A surface that mixes charged, polar and greasy side chains poses a double problem: a binder must cover the nonpolar patches while replacing the hydrogen bonds that nearby polar groups make with water. The largely helical site considered here is such a surface, on a Streptomyces protein containing a glycoside hydrolase family 20 zincin-like fold domain. The binder is a nanobody of 115 residues.

Target sequence: MPAPTDWTPGPGHYRHTRATRLVADGPEERRVAGTLADDLRAAGHGTVPAVRGGARTGDIVIDVRPDRASLNTEGYELRSGARLSVTAATDTGTFCGTRTVLQLLGRP

Starting nanobody: QVQLQESGGGLVQAGGSLRLSCAVSGIPLHLYYSYWYRQAPGKQRELVAIITTRGYPYYADSAKGRFTISRDNTKNTVYLQMDNLKPEDTAVYYCNAQDLIENYWGQGTQVTVSS

Residues are numbered sequentially along each chain, not by an antibody scheme. All structures are computed, and every effect on binding is estimated from the modelled interface rather than measured.

At the outset, the nanobody's CDR2 loop lies against target residues that include Arg31, Asp38, Thr92 and Phe95. Tyr33 of CDR1 reaches target Asp39, Leu100 of CDR3 rests on target Ala42, Ala43 and Leu102, and the framework meets target Thr73 and Glu74. Each trial mutates the template, meaning the best nanobody so far.

## Trial 1: Position 52

With the mutation T52D in CDR2, predicted affinity is higher. Threonine rests against target Phe95, whereas aspartate contacts target Thr35 and forms a hydrogen bond with it. Binder Arg54 also gains contact with target Gly34, including a hydrogen bond to its backbone. The carboxylate may therefore serve both as an acceptor for the target's hydroxyl and as a brace for the nearby arginine. T52D enters the template.

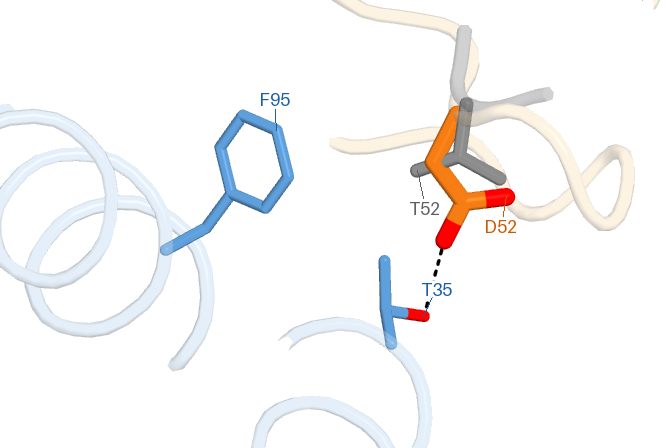
T52D beside target Thr35 and Phe95, with the old side chain in gray, the new one in orange and target residues in blue. Each close-up shows one of several predicted models, with close polar atoms joined by dashes; some don't hold up in repeat predictions, and the text doesn't count them.

## Trial 2: Positions 58 and 59

Together, the CDR2 mutations Y58H and Y59H are predicted to diminish binding sharply. In the template, Tyr58 lies against target Val32, Asp91, Thr92 and Phe95, while Tyr59 makes a backbone hydrogen bond to Thr92. The double mutant cannot be placed reliably on the target, and either histidine could be responsible.

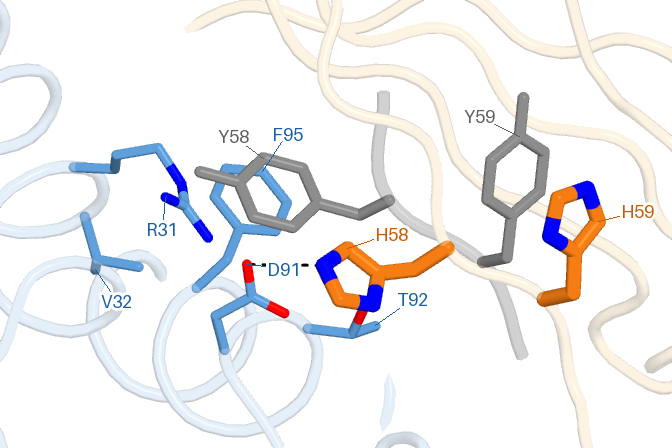
Y58H and Y59H with target Arg31, Val32, Asp91, Thr92 and Phe95.

## Trial 3: Positions 58 and 59

Y58I combined with Y59N gives much lower predicted affinity. Isoleucine keeps position 58 hydrophobic, but offers a branched chain where a flat ring meets target Val32 and Phe95, and asparagine removes the neighbouring ring. No dependable complex emerges. Shape may matter as well as hydrophobicity, though the two mutations cannot be separated.

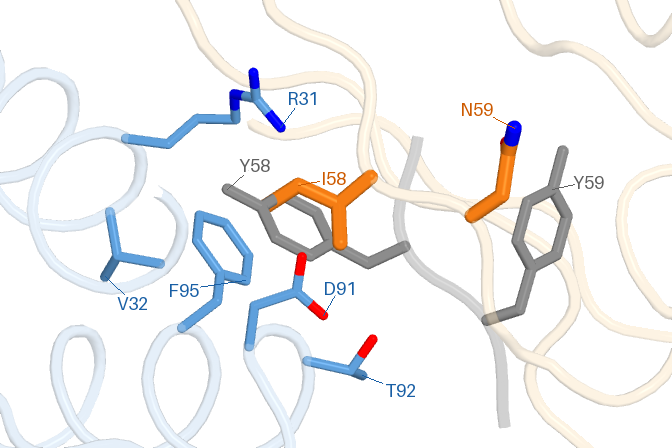
Y58I and Y59N near target Val32, Asp91, Thr92 and Phe95.

## Trial 4: Positions 56 and 58

When Y56L and Y58F are made in CDR2, predicted affinity is far lower. Leucine cannot reproduce the hydrogen bond from binder Tyr56 to target Arg31, and phenylalanine keeps the ring at position 58 without its hydroxyl. Lost polarity is a possible cause, but the modelled arrangement is too uncertain to implicate either position.

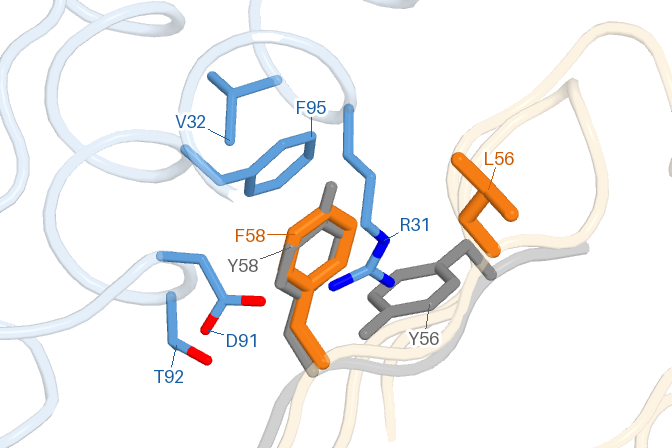
Y56L and Y58F with target Arg31, Val32, Asp91, Thr92 and Phe95.

## Trial 5: Position 58

Y58H alone is predicted to diminish binding greatly. The nanobody again lacks a well-defined position on the target, so this mutation suffices to account for trial 2. Histidine is aromatic, but its smaller, more polar ring probably covers the patch around target Val32 and Phe95 less well than tyrosine does.

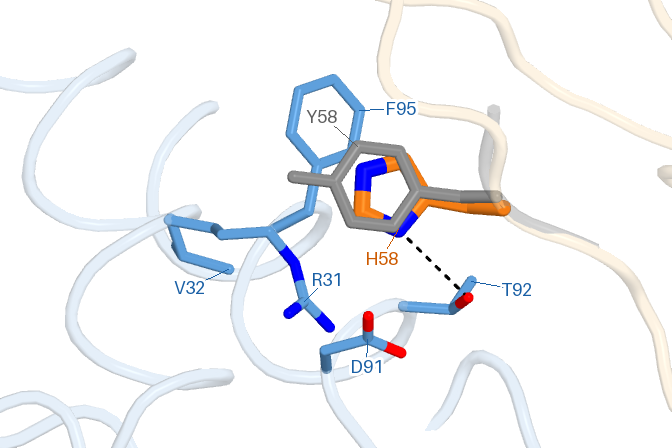
Y58H among target Arg31, Val32, Asp91, Thr92 and Phe95.

## Trial 6: Positions 58 and 101

Pairing Y58A with I101T in CDR3 makes predicted affinity much lower. Binder Ile101 has no consistent target contact in the template, whereas alanine at position 58 strips away a ring that touches both a helix and a loop of the target. That loss is the likelier cause, although the variant yields no trustworthy structure in which to check it.

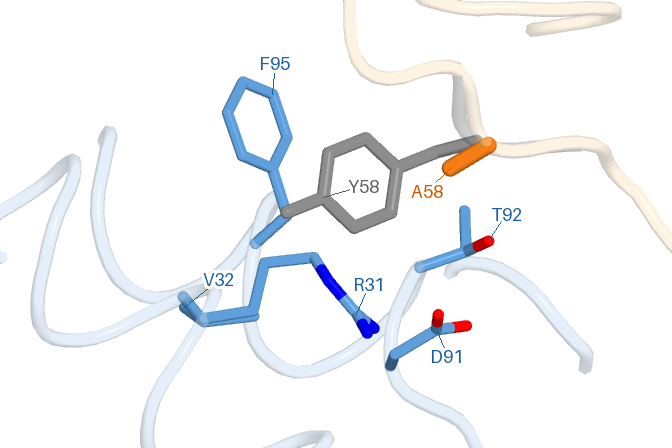
Y58A, with the variant overlaid on the template's pose, near target Val32, Asp91, Thr92 and Phe95.

## Trial 7: Position 59

Y59H by itself leaves predicted affinity essentially unchanged. Histidine preserves the backbone hydrogen bond to target Thr92, as is reasonable for an interaction that does not use the binder's side chain. This supports assigning the loss in trial 2 to position 58. With nothing gained, the template keeps Tyr59.

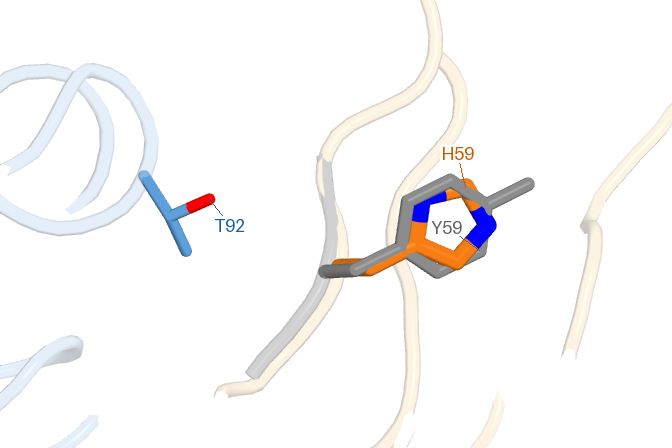
Y59H next to target Thr92.

## Trial 8: Position 56

After Y56I, predicted affinity is about the same. Isoleucine still leans on target Arg31 but gives up the hydrogen bond to it, and binder Asp52 picks up a contact with target Phe95. The bond thus appears dispensable, perhaps because water can satisfy the arginine equally well. Tolerance of an aliphatic residue here also casts suspicion on Y58F in trial 4, without proving the case. Tyr56 stays.

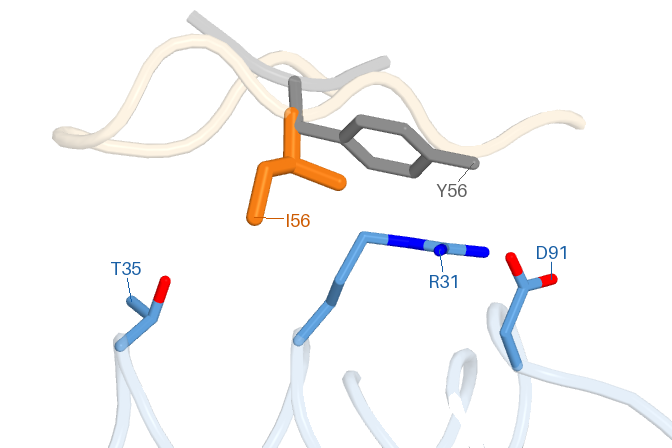
Y56I with target Arg31, Thr35 and Asp91.

## Trial 9: Position 58

The mutation Y58G is predicted to diminish binding severely. Glycine has no side chain to lay against target Val32, Asp91, Thr92 and Phe95, and it may also loosen the CDR2 backbone. The model finds no convincing way to seat the nanobody.

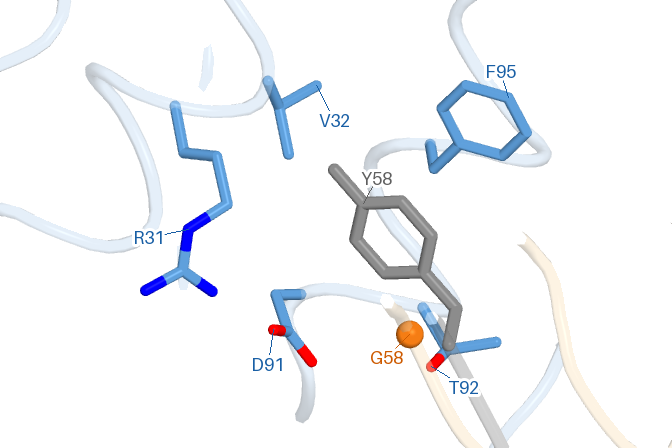
Y58G beside target Arg31, Val32, Asp91, Thr92 and Phe95.

## Trial 10: Positions 33 and 101

With Y33K in CDR1 and I101Q in CDR3, predicted affinity is far lower. The template's Tyr33 contacts target Thr35, Asp39, Phe95 and Arg99 and hydrogen-bonds to Asp39. Lysine might be expected to pair with that aspartate, but the nanobody docks differently: Lys33 forms salt bridges with target Asp25 and Asp63, while Gln101 grazes target Arg79 and Arg83. These new ion pairs apparently do not compensate for leaving the original arrangement.

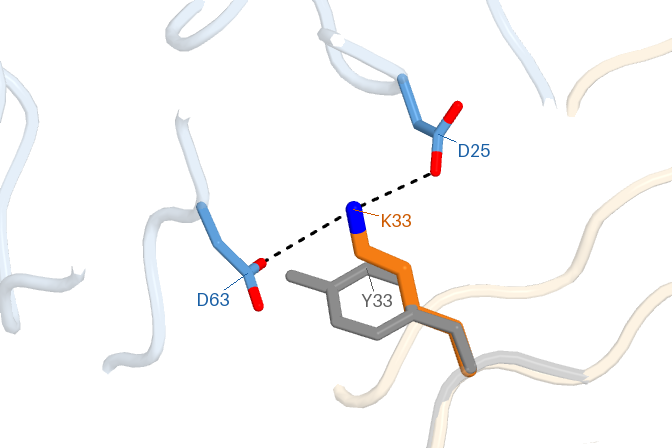
Y33K near target Asp25 and Asp63, with the old binder superimposed on the new pose.

## Trial 11: Position 58

Y58W results in much lower predicted affinity. Tryptophan offers more aromatic surface than tyrosine, yet no reliable binding geometry is found. Its fused rings may fit poorly among target Val32, Asp91, Thr92 and Phe95. Since smaller residues also fare badly, the site seems to select for tyrosine's particular outline and chemistry.

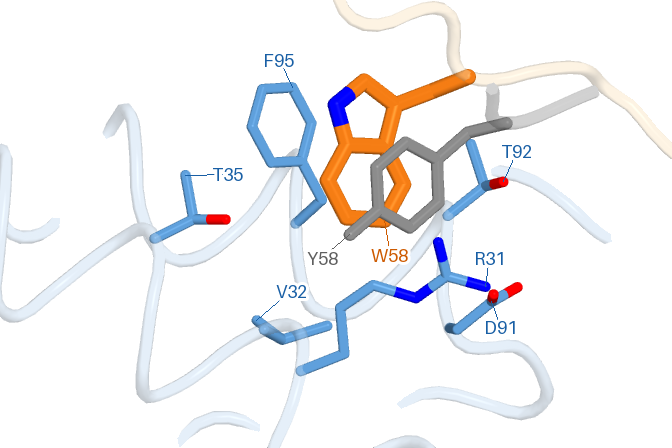
Y58W amid target Arg31, Val32, Thr35, Asp91, Thr92 and Phe95.

## Trial 12: Positions 56 and 58

Y56E and Y58S are jointly predicted to diminish binding by a wide margin. Glutamate could in principle pair with target Arg31, but the complex is too poorly defined to show such a bridge. Serine retains a hydroxyl without the ring that meets target Phe95, and the earlier single mutations make position 58 the main suspect.

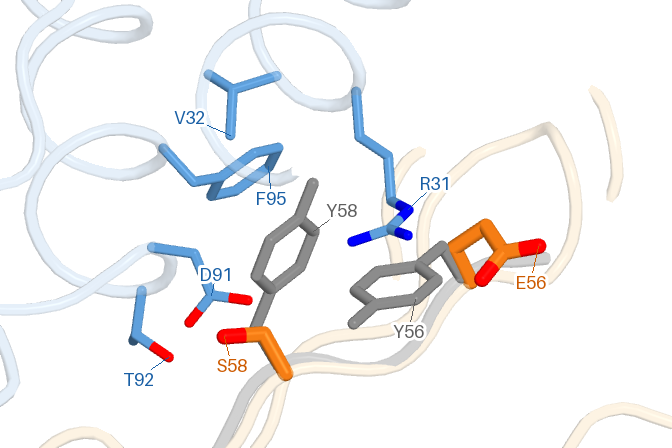
Y56E and Y58S, with the variant placed on the template's pose, near target Arg31, Val32, Asp91 and Phe95.

## Trial 13: Positions 54 and 58

For the CDR2 pair R54F and Y58K, predicted affinity is much lower. Phenylalanine can make neither the salt bridge from binder Arg54 to target Asp38 nor its hydrogen bond to the Gly34 backbone. Lysine replaces the ring at position 58 with a flexible, charged chain. Both changes could be costly, and without a credible docked structure their shares remain unknown.

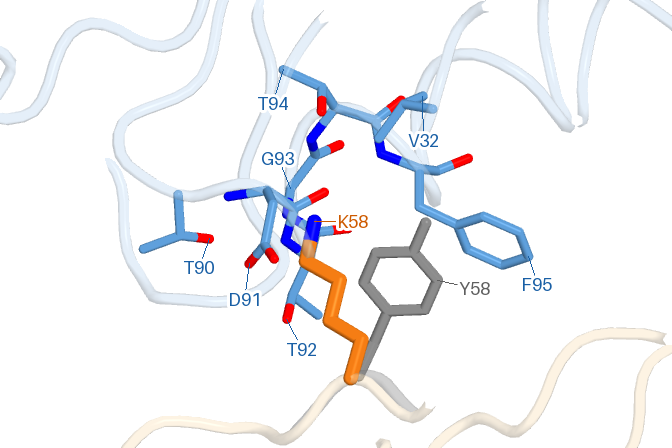
Y58K, with the variant overlaid on the template's pose, near target Val32, Asp91, Thr92 and Phe95.

## Trial 14: Positions 33 and 98

Together, Y33H in CDR1 and Q98E in CDR3 are predicted to boost binding greatly. Histidine keeps tyrosine's hydrogen bond to target Asp39 and its contacts with Phe95 and Arg99. It no longer packs against Thr35 or Asp39, but adds a hydrogen bond to Arg99. An imidazole can donate at one nitrogen and accept at the other, which plausibly suits a position between an acid and a base.

Binder Gln98 has no persistent target contact, while Glu98 brushes target Met1 and Arg99 and may add electrostatic attraction. Binder Asp52 also gains contact with target Phe95. Neither mutation is tested alone, so the credit belongs to the pair, and both join T52D in the template.

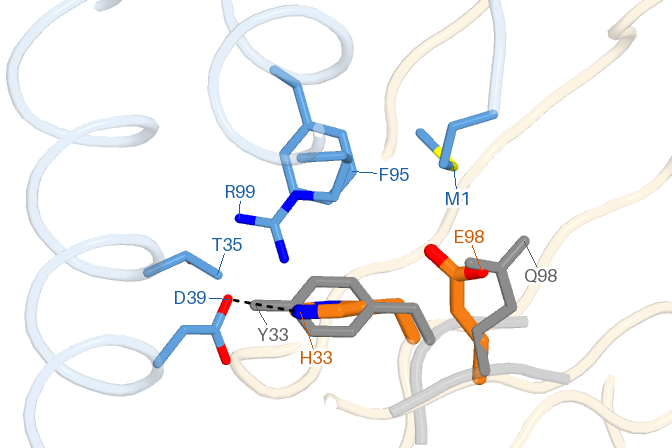
Y33H and Q98E with target Met1, Thr35, Asp39, Phe95 and Arg99.

## Trial 15: Position 35

Y35F in CDR1 makes no appreciable difference to predicted affinity. The ring still meets target Phe95 but loses touch with Met1. Elsewhere, binder Tyr37 gains a hydrogen bond to the Met1 backbone, and binder Ala60 and Asp61 engage target Glu74. These shifts may offset one another, or the hydroxyl may simply contribute little. The template retains Tyr35.

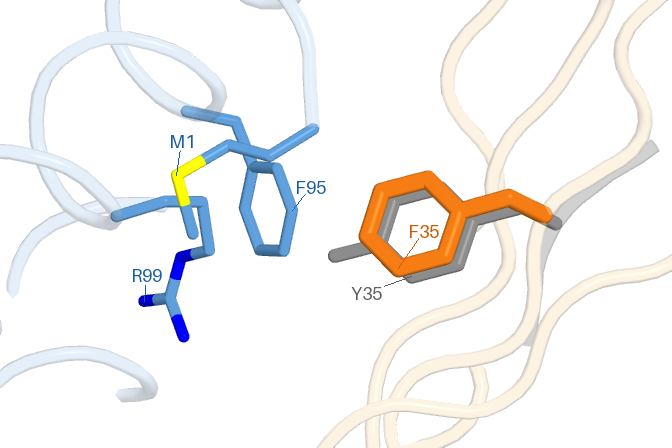
Y35F beside target Met1, Phe95 and Arg99.

## Trial 16: Position 52

With D52Q, predicted affinity is far lower. Glutamine preserves the hydrogen bond to target Thr35 and the packing against Thr35 and Phe95, but binder Arg54 loses its hold on target Gly34. That hold is also absent with threonine at position 52, suggesting that the short, charged aspartate helps orient the arginine. The contacts alone do not explain so large a loss. Asp52 is kept.

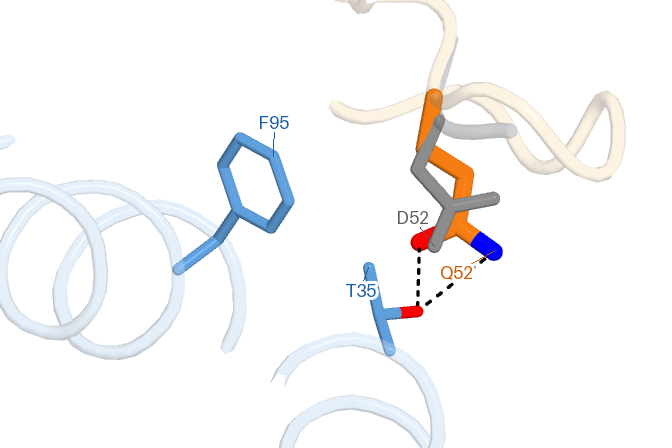
D52Q next to target Thr35 and Phe95.

## Trial 17: Position 54

R54N is predicted to diminish binding. Asparagine finds a hydrogen bond to target Thr35 but forfeits the salt bridge to Asp38 and the interactions with Gly34. Binder His33 also stops packing against target Arg99, while binder Ala60 gains contact with target Glu74. A short, neutral amide seems an inadequate substitute for arginine's reach and charge, and the template is unchanged.

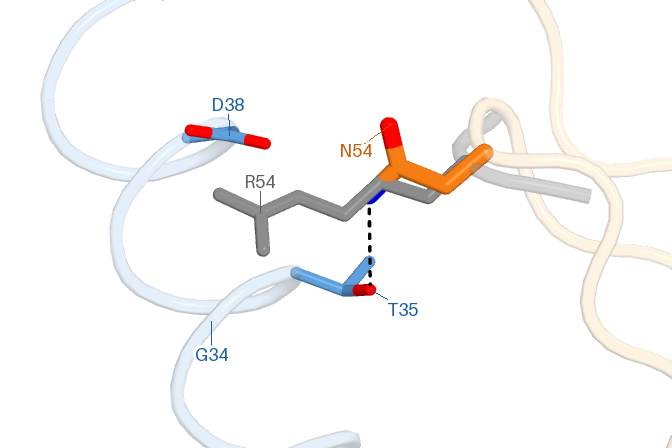
R54N with target Gly34, Thr35 and Asp38.

## The resulting design and the site's preferences

The best design overall comes from trial 14 and carries T52D, Y33H and Q98E. Its predicted affinity is much higher than that of the starting nanobody, and its interface is modelled with confidence.

Final sequence: QVQLQESGGGLVQAGGSLRLSCAVSGIPLHLYHSYWYRQAPGKQRELVAIIDTRGYPYYADSAKGRFTISRDNTKNTVYLQMDNLKPEDTAVYYCNAEDLIENYWGQGTQVTVSS

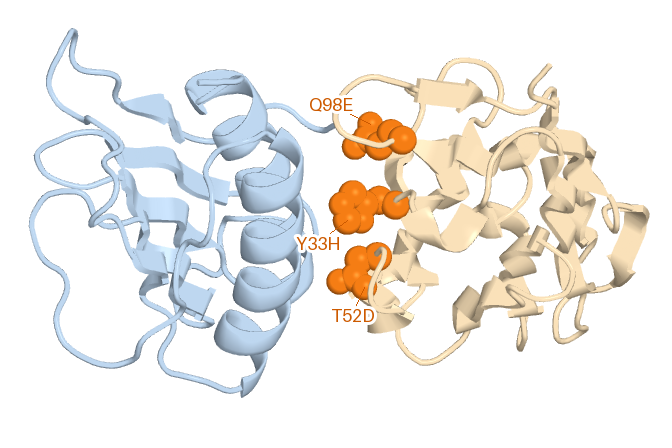
The whole final complex, with the target in pale blue, the binder in pale orange and the side chains changed by Y33H, T52D and Q98E as orange spheres.

The predictions favor a binder that surrounds target Phe95 and satisfies the polar groups beside it. Binder His33, Tyr35, Ile50, Asp52 and Tyr58 all touch that ring. Position 58 calls for tyrosine: histidine, glycine and tryptophan each sharply lower predicted affinity, as does every double mutation that replaces it. At the margins, binder Leu100 covers target Ala42, Ala43 and Leu102, and the framework meets target Thr73 and Glu74, although these contacts go untested.

Along the target helix from Gly34 to Asp39, the models prefer a short acid at binder position 52 for Thr35 and a long, basic arginine at 54 for Asp38 and the Gly34 backbone. They also favor histidine at 33, bridging target Asp39 and Arg99, in combination with glutamate at 98. There is more freedom at position 59, which bonds through its backbone, and at 35 and 56, where phenylalanine and isoleucine respectively are tolerated. The changes to avoid are replacing Tyr58, exchanging the charged residues at 52 or 54 for neutral amides, and combining lysine at 33 with glutamine at 101.